# Mutating a minibinder against ComFB

Our target is the competence protein ComFB from Gemmatimonadota.

Target sequence: MIRNLTEDRVTEAYRRLSAHFPSFCGCDSCRNDVLIFALNRLPPRYVASDEGKAVTEFQLEKGQNRADIDRTLIDGFKTVAMAPRCGKVKPQTL

Starting binder: MSMRERIEELRKFLREPSLKKARRALNLIADILEDPKYESLFKNPEIREIFIYLAKKRDNFEERDFRLVKSGAKVLANILEKAYREANQ

Here is the predicted structure of the unmutated complex.
Amino acid sequence: MIRNLTEDRVTEAYRRLSAHFPSFCGCDSCRNDVLIFALNRLPPRYVASDEGKAVTEFQLEKGQNRADIDRTLIDGFKTVAMAPRCGKVKPQTL
Amino acid sequence: MSMRERIEELRKFLREPSLKKARRALNLIADILEDPKYESLFKNPEIREIFIYLAKKRDNFEERDFRLVKSGAKVLANILEKAYREANQ
Repeated sequence: MIRNLTEDRVTEAYRRLSAHFPSFCGCDSCRNDVLIFALNRLPPRYVASDEGKAVTEFQLEKGQNRADIDRTLIDGFKTVAMAPRCGKVKPQTL
Repeated sequence: MSMRERIEELRKFLREPSLKKARRALNLIADILEDPKYESLFKNPEIREIFIYLAKKRDNFEERDFRLVKSGAKVLANILEKAYREANQ
């Protein structure tokens, strides 16, 4: 089965980083907007084999790739917070 | 430890992962990497690099390493299963 490993890493990093933005709405709509923001701005990492998965996971653990994911998500949090689409919160600067 | 026993230990980890089993899998990876008998099994240099990295993590393994340990264990189990079947044809 073909899998995009960037999705797993972005989802995990969102959860970790969200703790640093306690005023962020965090509803399903805002969460998805942040995830989509990040996924559209990060290279996809499609794999179909166990060896391909291991190689790709190894590359994603390298410090620059981890920092790129985190930076992109932080930009996503800030962007979504300034123009939330859920209707539950006012625009805010994080 | 026999090849069959190594395969089973890796499979136990993959079926029900835990930090204790992950450490055992790291030990198996290091043991196989260091054994000249198994040198021919590492035909993919990228996989060999990963096994070297994982072997170094035995003493400072962290939760964030868990995903790579699972992937490395899966690859090693596949390699050993293939080698075991070929030896018993």

Nothing here comes from the lab: every structure and every outcome is a computed prediction.

1. Should the binder carry N44→E, I50→N and R64→F, its predicted affinity falls far below that of the starting design. No reliable pose emerges, so we reason from the old contacts. The binder's loop residue N44 hydrogen-bonds to the target's E51, which a glutamate could repel. Its I50, on helix 4, covers the target's A54, V55 and F58, a greasy patch that probably suits asparagine poorly.

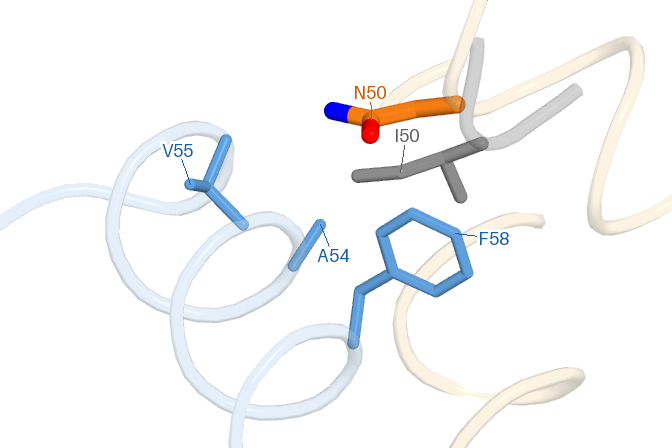
I50→N is overlaid on the starting pose near A54, V55 and F58, with the old side chain gray, the new one orange and target residues blue. Here and below, any dashes link polar atoms that lie close in one sampled model; the text counts only contacts that most of the models share.

2. After Y53→W and R64→Y, the binder is predicted to hold on more loosely than the starting design. Tryptophan rests on the target's F58, as tyrosine did. On helix 5, position 64 no longer sets a positive charge beside the target's R66, but the binder's D65 now sits near the target's E61. One repulsion may simply replace another.

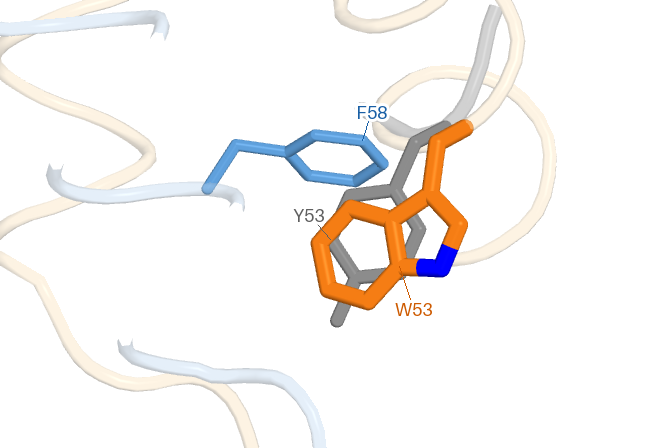
Y53→W is shown beside the target's F58.

3. The candidate with N44→Y, I50→L and L68→V is expected to bind far more weakly, and its pose is uncertain. The binder's I50 and L68 originally meet the target's F58 from neighboring helices, with L68 also touching the target's E57. Both replacements remain hydrophobic, so shape may matter here, although the loop mutation could also be responsible.

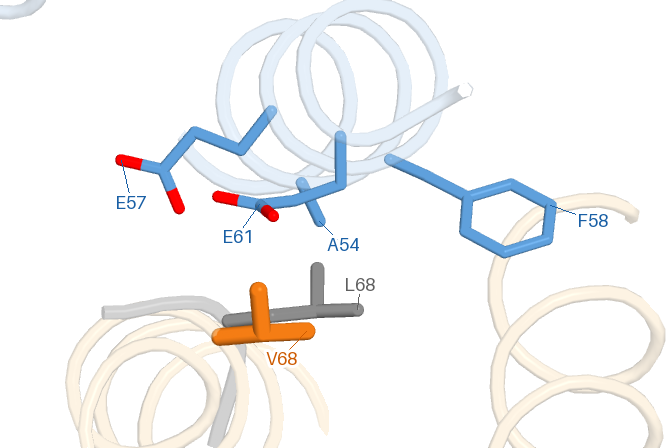
L68→V is overlaid on the starting pose near the target's A54, E57, F58 and E61.

4. With I50→R, Y53→W and K74→E, predicted binding weakens sharply, leaving no dependable pose. The binder's K74, on helix 5, normally forms a salt bridge with the target's D50, and glutamate would turn that attraction into repulsion. Arginine at 50 would also push a charge into the hydrophobic patch. Either could be costly.

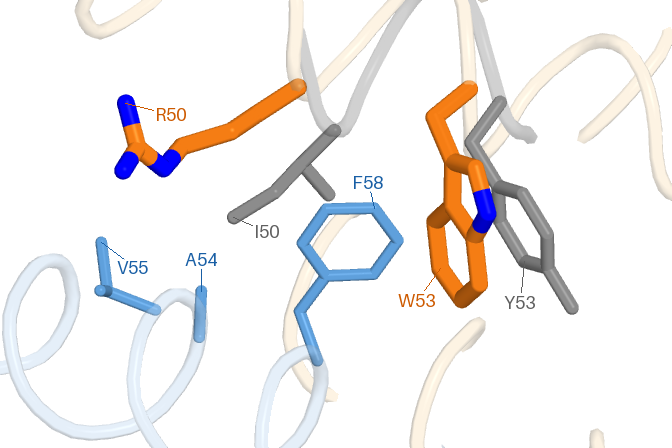
I50→R and Y53→W are overlaid on the starting pose near the target's A54, V55 and F58.

5. Should the binder carry R64→E, L68→N and S71→T, its computed affinity drops steeply, and we cannot trust its placement. Asparagine gives up leucine's nonpolar surface beside the target's F58. The binder's S71 lies against the target's A54 and hydrogen-bonds to its E57. Threonine keeps the hydroxyl, but its extra methyl may crowd that spot.

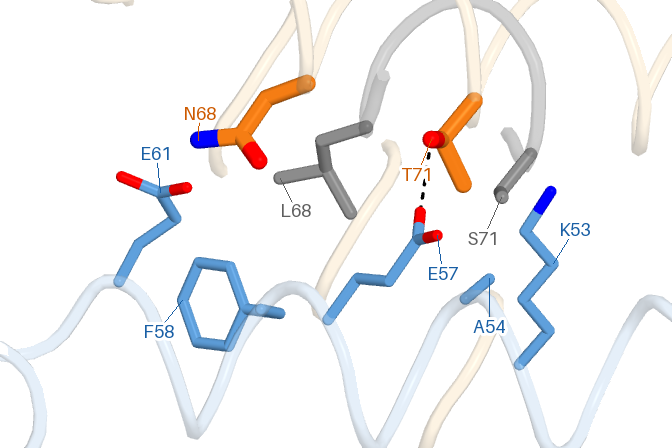
S71→T and L68→N are shown with the target's K53, A54, E57, F58 and E61.

6. After R64→K, R67→K and L68→F, the modelled grip is looser than in the best design so far, still our starting sequence. K67 keeps the salt bridge to the target's E12 but loses arginine's packing against its R9 and E57. F68 touches the target's E57 and E61, leaving F58. K64 finds no lasting partner, and the binder's N44 loses its hydrogen bond. Preserving charge and hydrophobicity seems insufficient when packing changes.

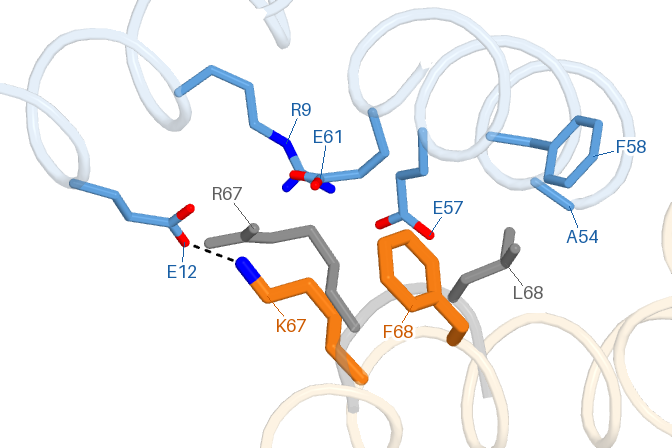
R67→K and L68→F are shown with the target's R9, E12, E57, F58 and E61.

7. The E46→Y, I47→N and N78→H variant is expected to bind much more weakly, with no convincing pose. On helix 4, the original E46 and I47 lean on the target's V55 and E51, respectively, while N78 on helix 5 hydrogen-bonds to its D50. Even a glutamate like E51 has a carbon stem to pack against, and asparagine probably covers it less well than isoleucine.

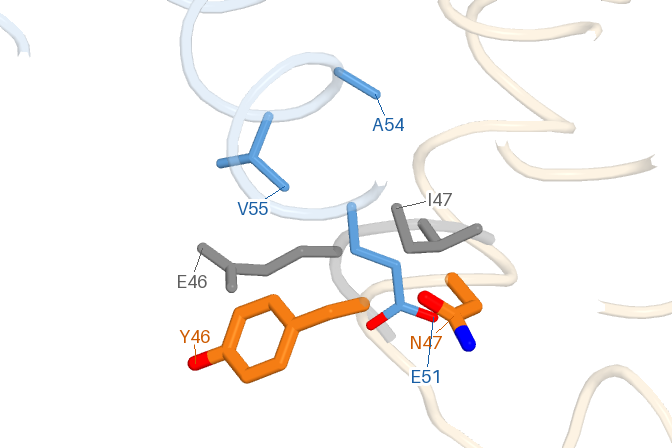
I47→N and E46→Y are overlaid on the starting pose near the target's E51, A54 and V55.

8. With R64→D, L68→K and V75→H, computed binding weakens greatly, and the binder has no clear position. Its V75, on helix 5, normally nestles against the target's D50 and E51, where a histidine ring may not fit. Lysine at 68 might favor the acids nearby, but it would also put a charge beside the target's F58.

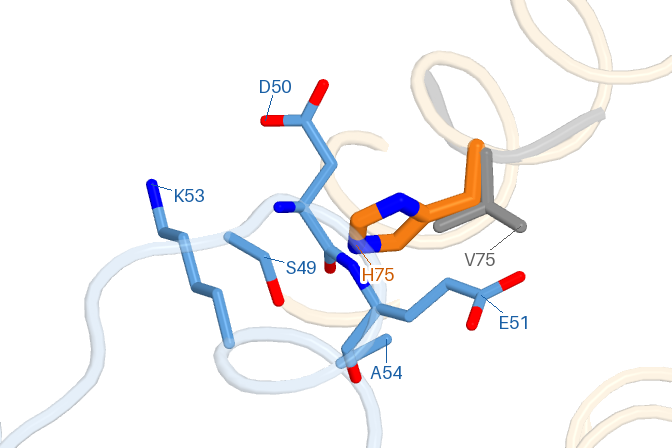
V75→H is overlaid on the starting pose near the target's D50, E51 and A54.

9. Should the binder carry I47→F and L68→Y, its predicted affinity falls a long way. Aromatic rings replace the branched side chains that meet the target's E51 and its E57 and F58. They may be too bulky, but without a credible pose we cannot point to a particular clash.

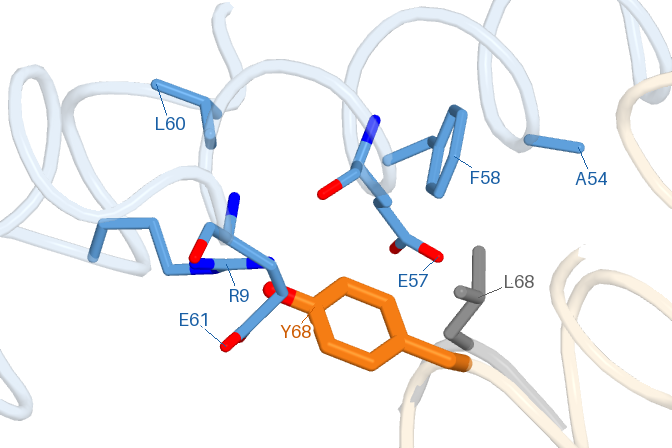
L68→Y is overlaid on the starting pose near the target's E57, F58, L60 and E61.

10. After E46→D, R64→Y and L68→S, the binder is predicted to hold on far more loosely, with its placement unresolved. Aspartate has less reach toward the target's V55, and serine would leave much of leucine's space beside its F58 empty. R64→Y also appears in the milder decline of candidate 2, which casts suspicion on these shorter side chains.

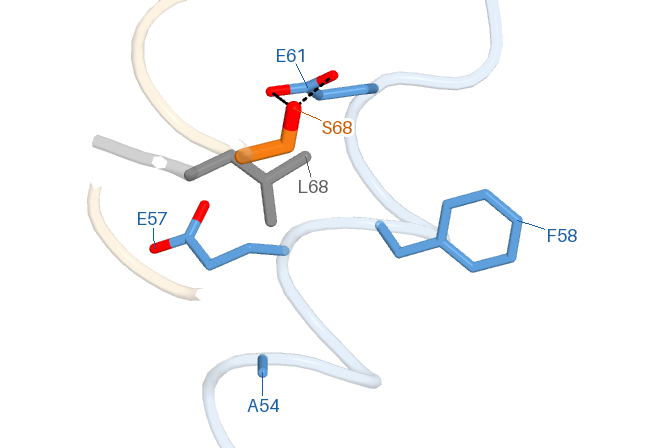
L68→S is shown with the target's A54, E57, F58 and E61.

11. The candidate with N44→A, I47→V and L68→V is expected to bind far more weakly, and no firm pose appears. Every side chain shrinks. Alanine cannot hydrogen-bond to the target's E51, and the valines may fall short of its E51 and F58. The mutations could each contribute, and we cannot separate them.

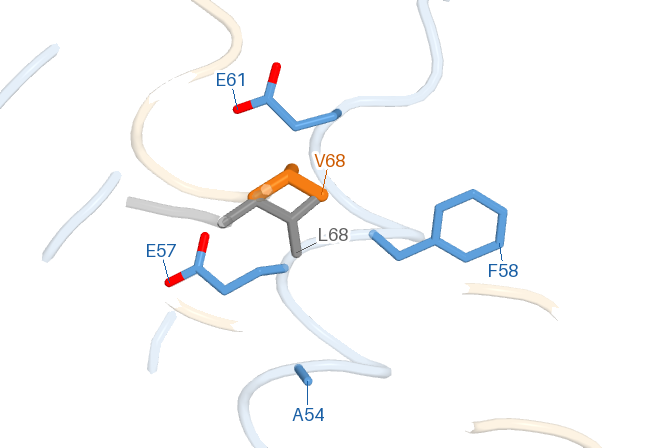
L68→V is shown with the target's A54, E57, F58 and E61.

12. With I47→L, I50→V and D65→L, predicted binding improves, giving us a new best design so far. L47 touches the target's V55 as well as E51, while V50 keeps V55 and F58 but leaves A54. On helix 5, D65 had no stable partner; L65 packs against the target's E61, and the binder's R64 now forms a salt bridge with it. Removing an acid near E61 plausibly helps, even as the binder's N44 loses its hydrogen bond. We carry all three mutations forward.

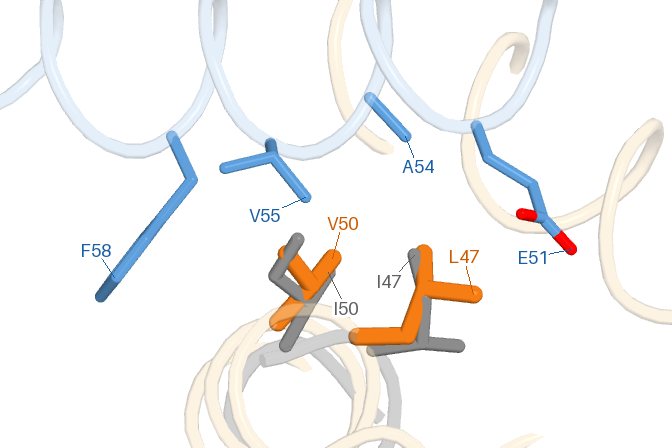
I50→V and I47→L are shown with the target's E51, A54, V55 and F58.

13. Should this design carry L47→I and Y53→F, its computed affinity holds about steady. Isoleucine touches the target's E51 and V55 just as leucine does, phenylalanine stays on its F58, and the hydrogen bond from the binder's N44 returns. This suggests that the tyrosine hydroxyl is dispensable and that the previous gain owes more to positions 50 or 65 than to 47. We keep candidate 12.

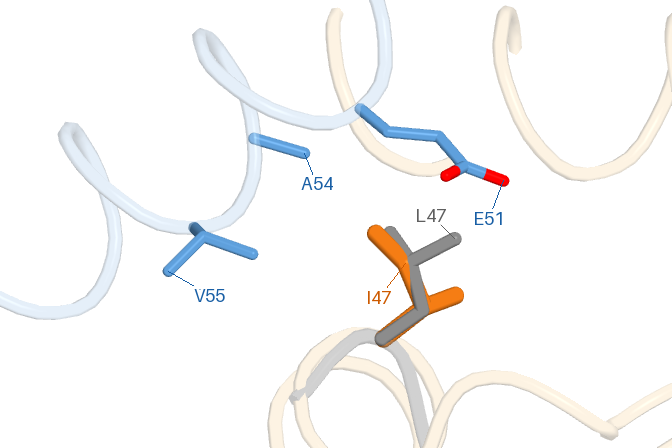
L47→I is shown with the target's E51, A54 and V55.

14. After N44→R and L68→R, the modelled hold is far looser than in the best design so far. R44 gains a salt bridge to the target's E51, and R68 touches its E57, F58 and E61. But E61 now pairs with the binder's R67 and loses both R64 and L65, while R64 also stops packing against the target's R66. New salt bridges apparently cannot make up for disturbing this arrangement.

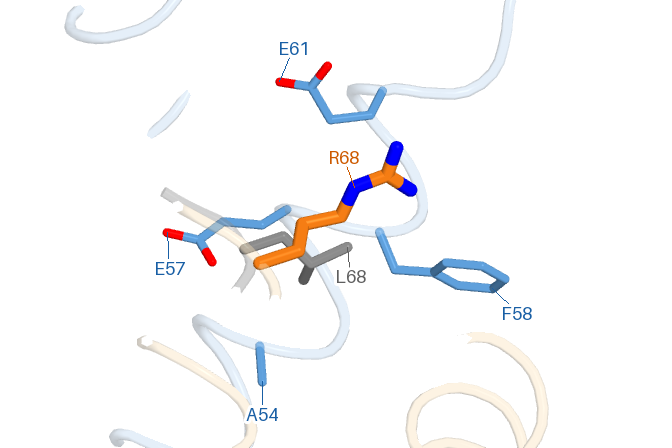
L68→R is shown with the target's A54, E57, F58 and E61.

15. The E46→Y, E49→W and R67→H variant is expected to bind more weakly than candidate 12. Y46 still meets the target's V55, but W49, on helix 4, only grazes the F58 that glutamate rested against. H67 hydrogen-bonds to the target's E61, giving up the salt bridge to its E12 and the packing on its E57. Shorter and mostly uncharged, histidine is probably a poor substitute, even though it escapes repulsion from the target's R9.

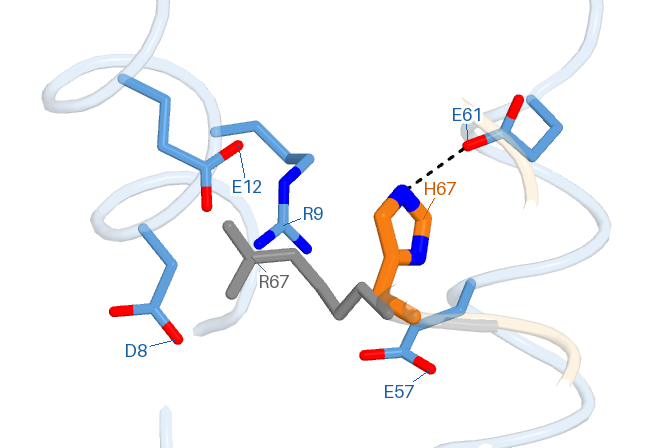
R67→H is shown with the target's R9, E12, E57 and E61.

16. With L10→F, I32→V and E46→R, computed binding improves, and this becomes the best design so far. Positions 10 and 32, on helices 1 and 2, make no sustained contact with the target before or after. R46 packs on the target's V55 as glutamate did, and the binder's R64 stops packing on the target's R66. These contacts do not explain the gain, though added positive charge might suit this acidic surface.

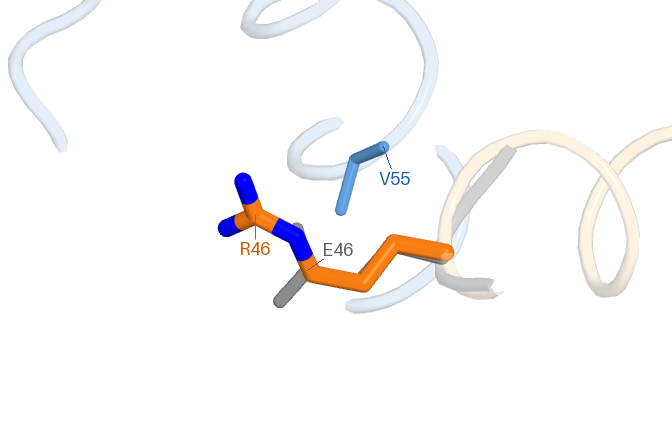
E46→R is shown beside the target's V55.

17. Should the binder also carry A25→I and S71→A, its predicted affinity rises again, and we keep both mutations. Position 25, on helix 2, stays clear of the target. A71 loses serine's hydrogen bond to the target's E57 but still sits against its A54, and the binder's R64 resumes packing on the target's R66. A small nonpolar side chain may suit this close approach, although I25 could contribute through the binder's fold.

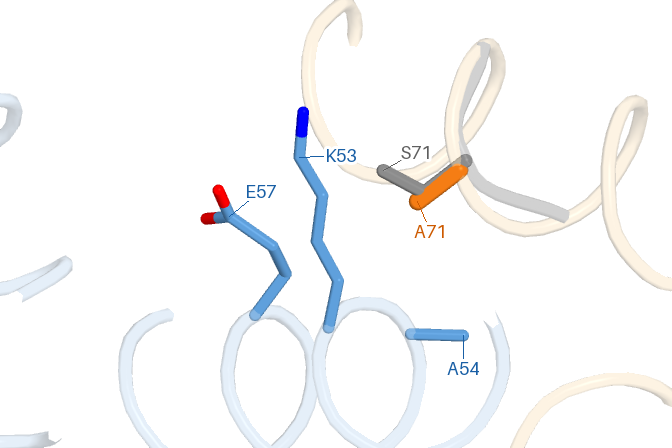
S71→A is shown with the target's K53, A54 and E57.

18. After R6→Y, R23→K and F66→M, the binder is predicted to hold on about as tightly as the best design so far. These binder positions, on helices 1, 2 and 5, have no persistent contact with the target in either form, which probably explains the tolerance. We stay with candidate 17.

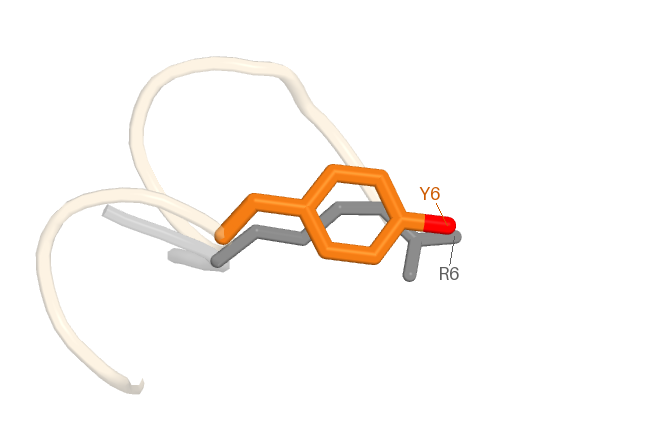
R6→Y is shown with no target residue close enough to draw.

19. The L47→V, E49→Q and V75→N variant is expected to bind far more weakly than candidate 17, and its pose cannot be established. The binder's L47 and V75 both lie against the target's E51, so shortening one and making the other polar may loosen the same area. Glutamine should resemble glutamate in its fit against the target's F58, but we cannot rule it out.

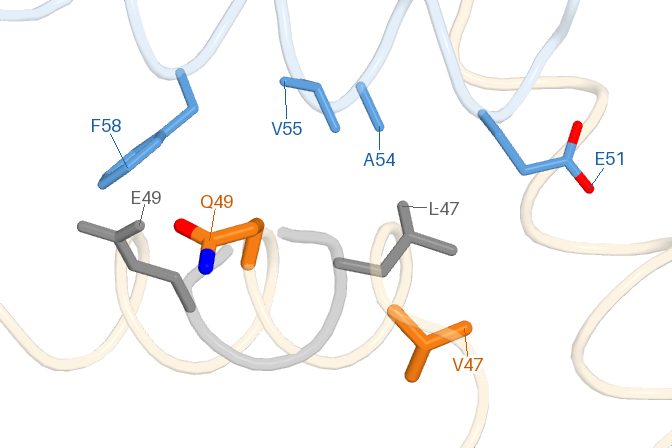
L47→V and E49→Q are overlaid on the earlier design's pose near the target's E51, A54, V55 and F58.

Candidate 17 is our best design overall, carrying L10→F, A25→I, I32→V, E46→R, I47→L, I50→V, D65→L and S71→A. It has a confidently modelled interface and is predicted to bind far better than the start.

Final binder: MSMRERIEEFRKFLREPSLKKARRILNLIADVLEDPKYESLFKNPRLREVFIYLAKKRDNFEERLFRLVKAGAKVLANILEKAYREANQ

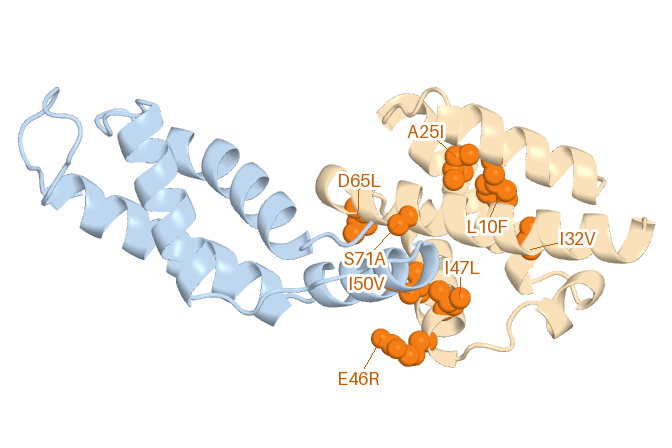
The final complex shows the target in pale blue and the binder in pale orange, with side chains that differ from the start as orange spheres.

So what does ComFB want? The predictions favor closely fitted nonpolar side chains on binder helices 4 and 5, covering the target's E51, A54, V55 and F58. That means leucine or isoleucine at binder position 47, valine at 50 and 75, tyrosine or phenylalanine at 53, leucine at 68 and a small residue such as alanine at 71. The stems of the binder's R46 and E49 extend this packing.

Around that center, they favor partners for the target's acids: the binder's R67 for E12, R64 with a neighboring L65 for E61, and K74 and N78 for D50. The hydrogen bonds from the binder's original N44 and S71 appear expendable.

Because the mutations come in groups, the warnings are inferences too. The predictions argue against replacing the binder's L68, since every candidate that does so fares worse. They also disfavor polar or charged residues at 50, valine, asparagine or phenylalanine at 47, histidine or asparagine at 75, shorter side chains at 67, and an acid facing the target's D50 or E61.